Scientist: A tryptophan set in a helix is the most distinctive residue of this site on bacterial 6-carboxy-5,6,7,8-tetrahydropterin synthase. The binder is a nanobody, with residues numbered sequentially along each chain and not by an antibody scheme.

The target sequence is: MKNKHATLYFNQGQFKFSIAHFTLFSRTEREPLHGHNYSLQIKLTAKINEPGITFDYRLLHDKLNVLCKQLNWHTLIPTQSPYMQIEEDPEHYQITFNHKSMWLLKTDVVLMPLDNITLETLSQWFSDQLAQEKQFIEEFSIKDIAIKVFNGPFHAAQACCL

The starting nanobody is: QWQLVESGGGLVQAGGSLRLSCTASGFDISNYNMGWYRQTAGNEREWVALIFTRGRTSYADSVKGRFTISRDNAKNTVYLQMNSLKPEDTAVYYCTAQVVTPDLKAEKYWGQGTPVTVSS

Predicted structure:
Amino acid sequence: MKNKHATLYFNQGQFKFSIAHFTLFSRTEREPLHGHNYSLQIKLTAKINEPGITFDYRLLHDKLNVLCKQLNWHTLIPTQSPYMQIEEDPEHYQITFNHKSMWLLKTDVVLMPLDNITLETLSQWFSDQLAQEKQFIEEFSIKDIAIKVFNGPFHAAQACCL
Amino acid sequence: QWQLVESGGGLVQAGGSLRLSCTASGFDISNYNMGWYRQTAGNEREWVALIFTRGRTSYADSVKGRFTISRDNAKNTVYLQMNSLKPEDTAVYYCTAQVVTPDLKAEKYWGQGTPVTVSS
């Protein structure tokens, strides 16, 4: 039975990260700074090789853990929003929105190349990061990658690549 | 090696116009936010304008309505059109590229600067 494929689901509790953020709605309206506990679910399709194996799951697991750790325990700040300005001194980011500023320690911040921080944009970011693993994707004939980012048990957004 | 080279500065009468150019080499400006800062002697660099990767723009209040930032990605060049110039606009103008590194930290790359003098 040649060219068989399997759809694999990775719903492990260790793919978690906690962040602070705010959503930007306009030049004059944003959420207050607040936190979320996020988790990931990943679905992908891979070729079944002899002897009935797709690939070493540790490769995917390690990549996802590195990505989650990058974001975990940070305030996520989008760099592509025209609604706010980011300036810095040696120790701080100064973030100005609607003529008012906050100062955050650089060590507490992760800058995201996104125009907002939402379930939708985060799911797309994770999807894009996995899509950059070209050698892994080609070697194991990976396709149909879908990533869900969950906010608690009931709300999620999904992005797909490949 | 990444370089940013500004040009187009000079002496101009108040109420006049100048267009600054910033040509990048060693990288593709289409991937980064590009901007202009200015600096007077003894002061910190002051933000003037920013153009985002998707083409939106932002301006400091002191220049809104008078300055326009634009980019030509095919020429790897950013422009600052400065109209209705005032003596207060006298400064060295610096082009910048805003980079988020793979470890999600900010870096800024700077040009050498081009001086602008606005005479009364």

Colleague: Every structure and binding outcome we discuss is a computed prediction, not a measurement. The starting nanobody has no reliably predicted position on the target. It is our first reference, meaning the best design so far, from which each mutant is made and against which it is judged.

Scientist: What does F52W, in CDR2, do?

Colleague: It ranks worse, so the start remains the reference. Tryptophan enlarges the aromatic side chain, but neither version is placed with confidence, so there are no contacts to explain the drop.

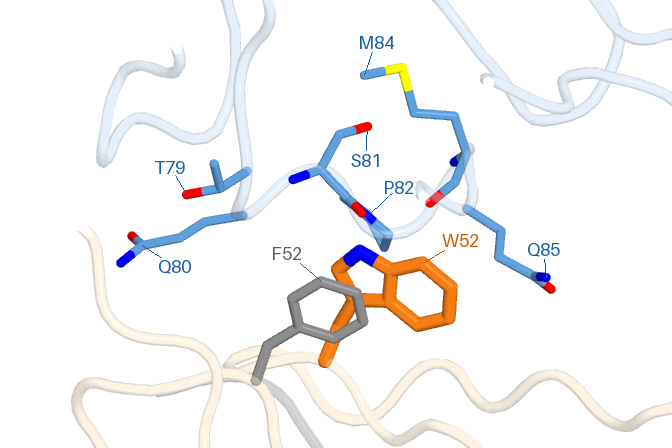
F52W is shown with the old side chain in gray, the new one in orange and target residues, including Gln80, Ser81 and Pro82, in blue. Only one of the repeated predictions is pictured each time, with dashes for its possible hydrogen bonds; the description keeps to bonds found in a majority of the models.

Scientist: And F52S, at the same position?

Colleague: That mutant is also inferior by the score and is set aside. A small hydroxyl side chain replaces the ring, but the placement is still uncertain, which leaves the cause open.

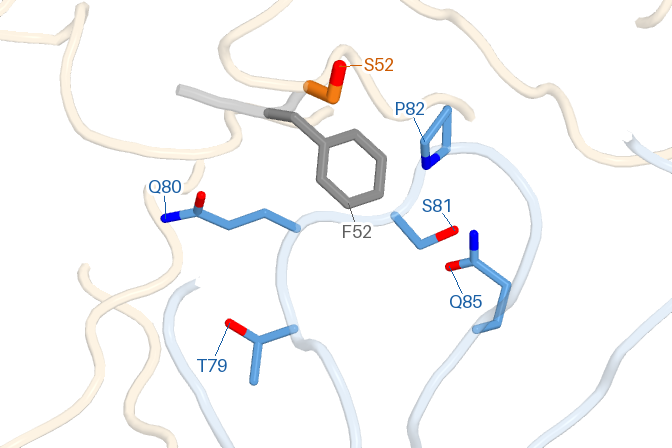
F52S appears beside target Thr79, Gln80, Ser81, Pro82 and Gln85.

Scientist: How does A106L, in CDR3, fare?

Colleague: It ranks far better and becomes the reference. With Ala106 the nanobody has no dependable pose. Now it has one, with Leu106 resting against Leu111 in a target strand. The longer side chain probably reaches a hydrophobic surface that alanine's methyl group cannot cover.

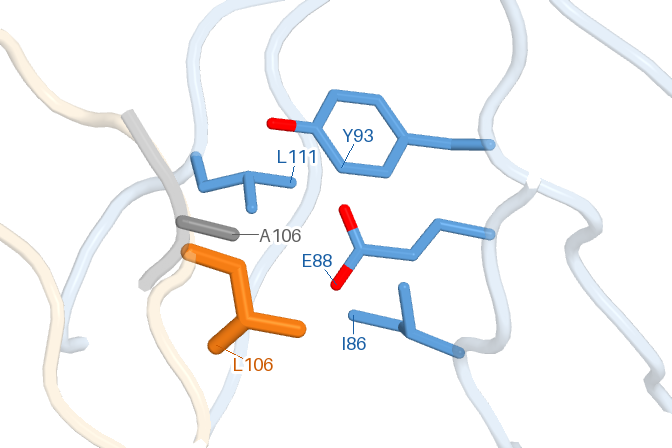
A106L is shown with target Ile86, Glu88, Tyr93 and Leu111.

Scientist: What happens to F52W with Leu106 in place?

Colleague: It is predicted to be severely damaging, so Phe52 stays. In the reference, that ring lies against the target loop formed by Gln80, Ser81 and Pro82. With tryptophan, the nanobody can no longer be placed reliably, which suggests that the larger ring system does not fit there.

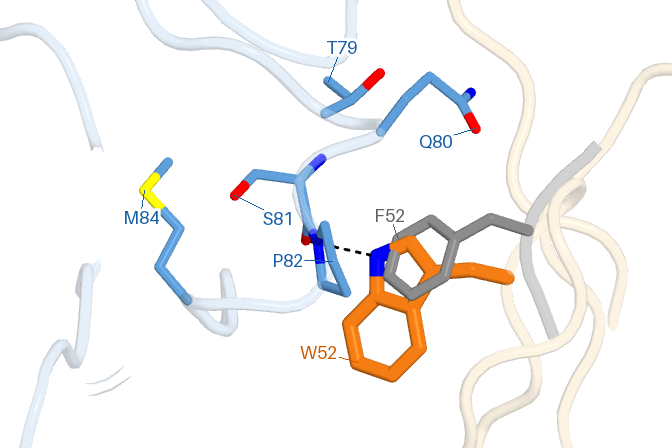
F52W is drawn with target Thr79, Gln80, Ser81, Pro82 and Met84.

Scientist: What about S58N, further along CDR2?

Colleague: It is superior by the score and joins Leu106 in the reference. Ser58 leans on target Pro82, whereas Asn58 forms a hydrogen bond to the backbone of target Met84. The backbone of binder Thr57 also gains a hydrogen bond to target Arg27. Asparagine's amide extends further than serine's hydroxyl, which plausibly lets it reach the exposed backbone of this loop.

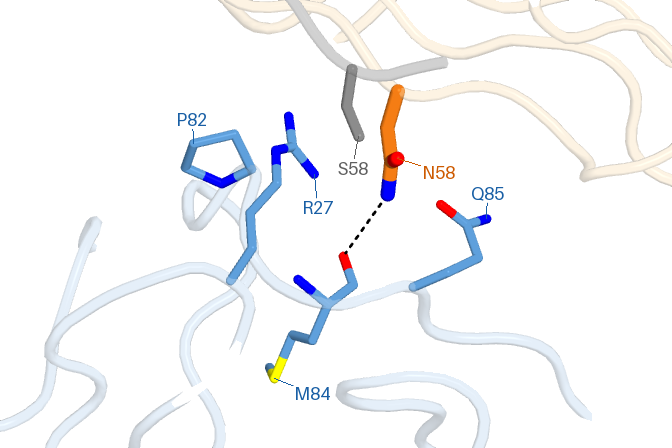
S58N is shown among target Arg27, Pro82, Met84 and Gln85.

Scientist: How does T53S, also in CDR2, compare?

Colleague: It ranks far worse, and Thr53 is kept. Threonine makes a hydrogen bond to target Gln80, while serine only grazes that residue. Both carry a hydroxyl, so threonine's extra methyl group may be what holds it in a bonding orientation. Binder Val100 gains a contact with target Pro113, but that does not compensate.

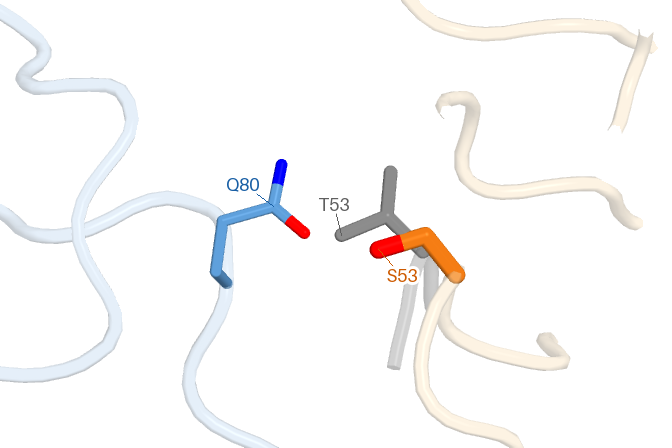
T53S appears next to target Gln80.

Scientist: And R56A, in the same loop?

Colleague: This change is predicted to be advantageous and is carried forward. Arg56 lies against target Pro82 but also brings its positive charge close to target Arg27. Alanine keeps the proline contact without the charge, and binder Asn58 now settles against that proline too. Relief of repulsion is the likely reason, though the reduced bulk may also help.

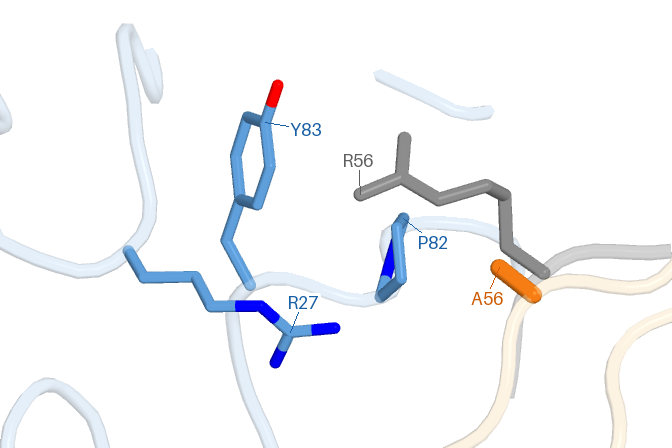
R56A is drawn with target Arg27, Pro82 and Tyr83.

Scientist: What comes of L104N, in CDR3?

Colleague: It is inferior by the score, so the reference keeps Leu104. The leucine nestles against target Gln70, Val110 and Trp125, the tryptophan you mention, while its backbone hydrogen-bonds to the backbone of target Leu111. Asparagine retains that backbone bond and the Val110 contact, and adds hydrogen bonds to Gln70 and the Leu111 backbone, but it loses Trp125. Elsewhere, binder Pro102 loses its backbone bond to target Gln70, and binder Asn58 no longer rests on target Pro82. The added polar bonds apparently cannot repay these losses, perhaps because an amide must give up bonds to water to make them.

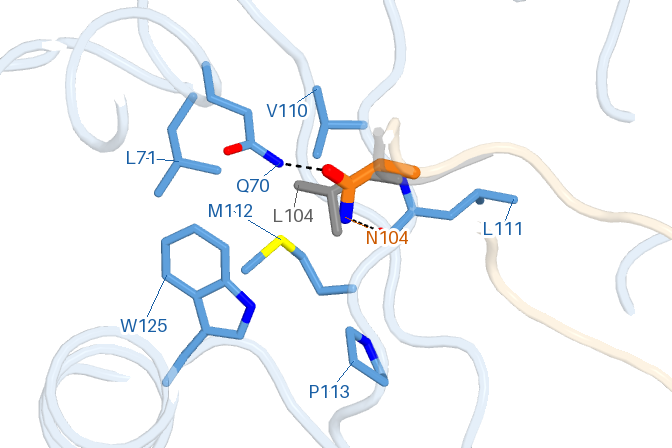
L104N is shown with target residues including Gln70, Val110, Leu111 and Trp125.

Scientist: Where does K108R, near the end of CDR3, rank?

Colleague: About level with the reference, which keeps Lys108. Either side chain forms a salt bridge with target Glu88. Arginine adds a hydrogen bond to the backbone of target Ile86 for no clear gain, so the shared positive charge seems to be the relevant feature.

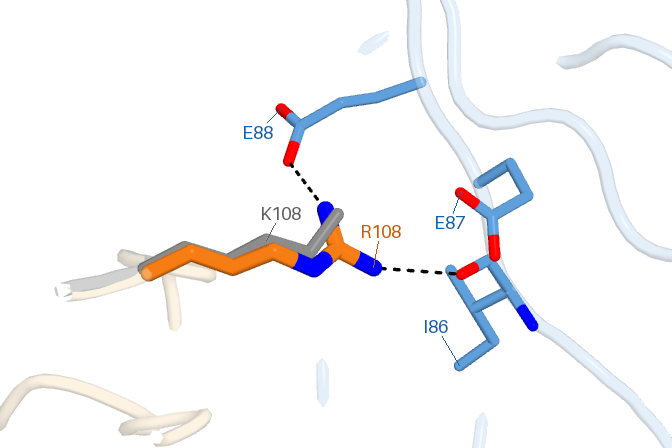
K108R appears alongside target Ile86, Glu87 and Glu88.

Scientist: Back in CDR2, what does F52G do?

Colleague: It ranks far worse and is dropped. Glycine leaves no side chain to cover target Gln80, Ser81 and Pro82, and the predicted pose becomes unreliable. Extra flexibility in the binder loop may add to the cost.

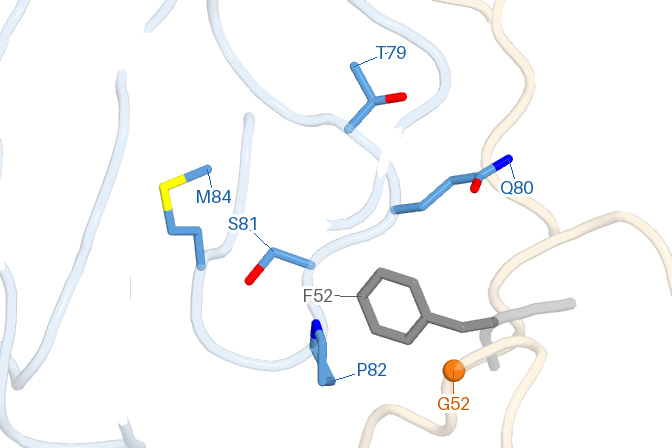
F52G is drawn with target residues including Gln80, Ser81 and Pro82.

Scientist: And F52P?

Colleague: This is predicted to be very damaging as well, so the reference stands. The phenylalanine's contacts with the target loop give way to an uncertain placement. Proline is nonpolar, but its ring folds back onto its own backbone, so it probably lacks the reach and may distort CDR2.

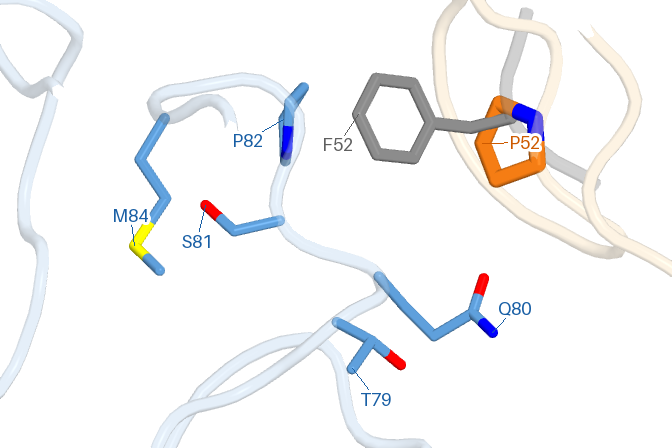
F52P is shown near target Thr79, Gln80, Ser81, Pro82 and Met84.

Scientist: How about Q98M, early in CDR3?

Colleague: It is predicted to be tolerated, ranking about the same, and is not adopted. Neither glutamine nor methionine holds a lasting contact with the target, which may be why polarity matters little here. The backbone bond from binder Thr57 to target Arg27 disappears without an evident penalty.

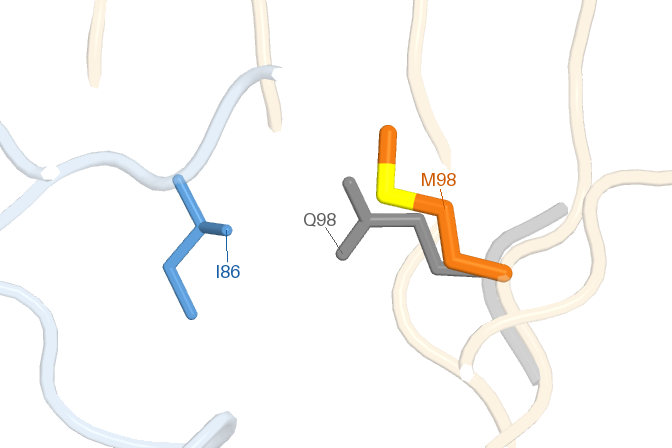
Q98M appears with target Ile86.

Scientist: What is the result for P102Q, in the middle of that loop?

Colleague: It is roughly equal by the score, and Pro102 stays. Both residues hydrogen-bond to target Gln70 through the binder's backbone. A contact of that kind can survive a very different side chain, provided the loop keeps its shape.

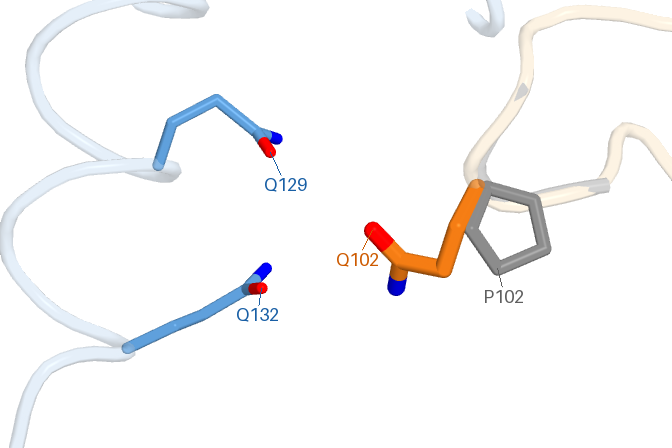
P102Q is drawn with target Gln129 and Gln132.

Scientist: What does N58V do in CDR2?

Colleague: It is far inferior by the score, so Asn58 remains. In the current reference, the asparagine lies against target Pro82 and hydrogen-bonds to target Arg27 and the backbones of Pro82 and Met84. Valine keeps only the packing, and binder Thr57 loses its backbone bond to Arg27. The mutant does gain a bond from the binder's Leu106 backbone to target Tyr93, and a salt bridge from binder Lys108 to target Glu87. Losing the amide's hydrogen bonds appears to outweigh those gains.

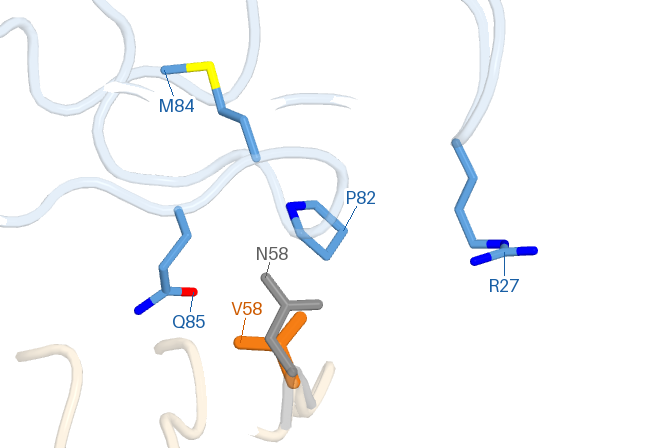
N58V is shown beside target Arg27, Pro82, Met84 and Gln85.

Scientist: And N58F?

Colleague: That ranks far worse too, leaving the reference unchanged. Where asparagine bonds to the target loops, phenylalanine yields no trustworthy pose. Like valine, it cannot supply the amide's hydrogen bonds, and its bulk may also crowd the site.

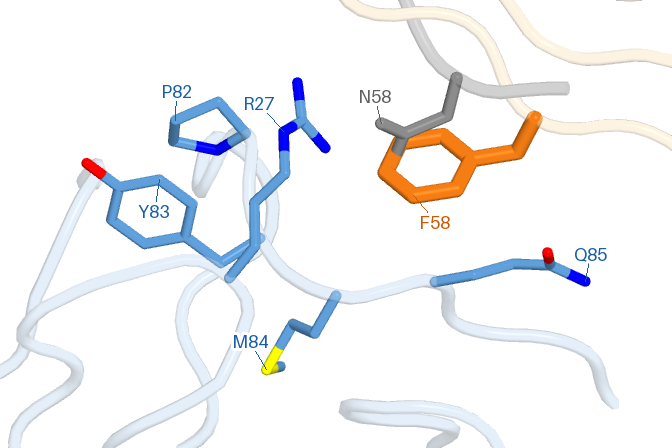
N58F appears among target Arg27, Pro82, Tyr83, Met84 and Gln85.

Scientist: How does F52L compare?

Colleague: It is predicted to be tolerated, with no clear gain or loss, so Phe52 is retained. Leucine still covers target Gln80 and Pro82, though not Ser81. Binder Thr57 loses its bond to target Arg27, and binder Asn58 its packing against Pro82, at little apparent cost. Taken with the other mutants here, this suggests that the position needs a nonpolar side chain of suitable size and reach, which need not be aromatic.

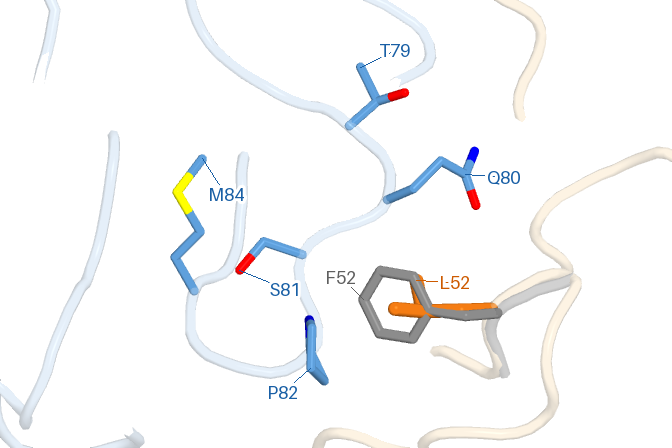
F52L is drawn with target Thr79, Gln80, Ser81, Pro82 and Met84.

Scientist: Which design is best overall?

Colleague: The R56A/S58N/A106L mutant, which ranks far better than the start. Its interface is predicted with moderate confidence.

Its sequence is: QWQLVESGGGLVQAGGSLRLSCTASGFDISNYNMGWYRQTAGNEREWVALIFTRGATNYADSVKGRFTISRDNAKNTVYLQMNSLKPEDTAVYYCTAQVVTPDLKLEKYWGQGTPVTVSS

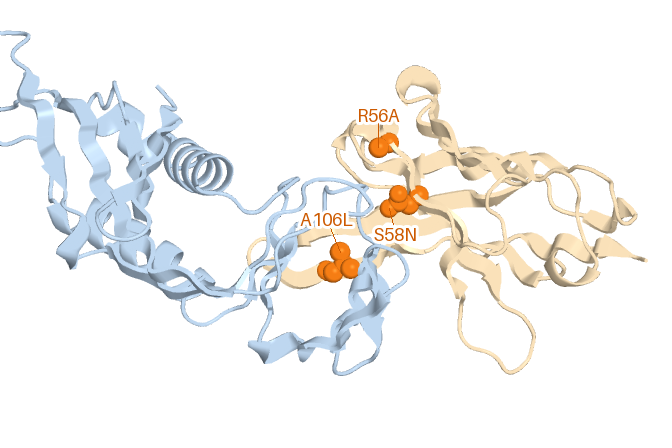
The whole final complex is shown with the target in pale blue, the binder in pale orange and the R56A/S58N/A106L side chains as orange spheres.

Scientist: So what does this target want from a binder?

Colleague: In CDR3, the predictions favor hydrophobic side chains: Leu104 against target Val110 and Trp125, and Leu106 against target Leu111. Lysine or arginine at binder position 108 pairs with target Glu88, and positions 98 and 102 accept the changes tried.

In CDR2, they favor phenylalanine or leucine at 52 over target Gln80 and Pro82, threonine at 53 to bond with Gln80, a small uncharged residue such as alanine at 56, and asparagine at 58 to bond with target Arg27 and the loop backbone.

The modelled interface also joins binder Asn33 to target Thr79 and Gln80, and binder Arg54 to target Asp115. From the binder's framework, Tyr37 and Trp47 meet target Glu87, and Asp61 meets target His99. No mutant tests how much these matter.

The predictions argue against tryptophan, serine, glycine or proline at binder position 52, serine at 53, arginine at 56 beside the target's own arginine, and valine or phenylalanine at 58. They also disfavor trading the CDR3 leucines for a polar asparagine at 104 or a short alanine at 106.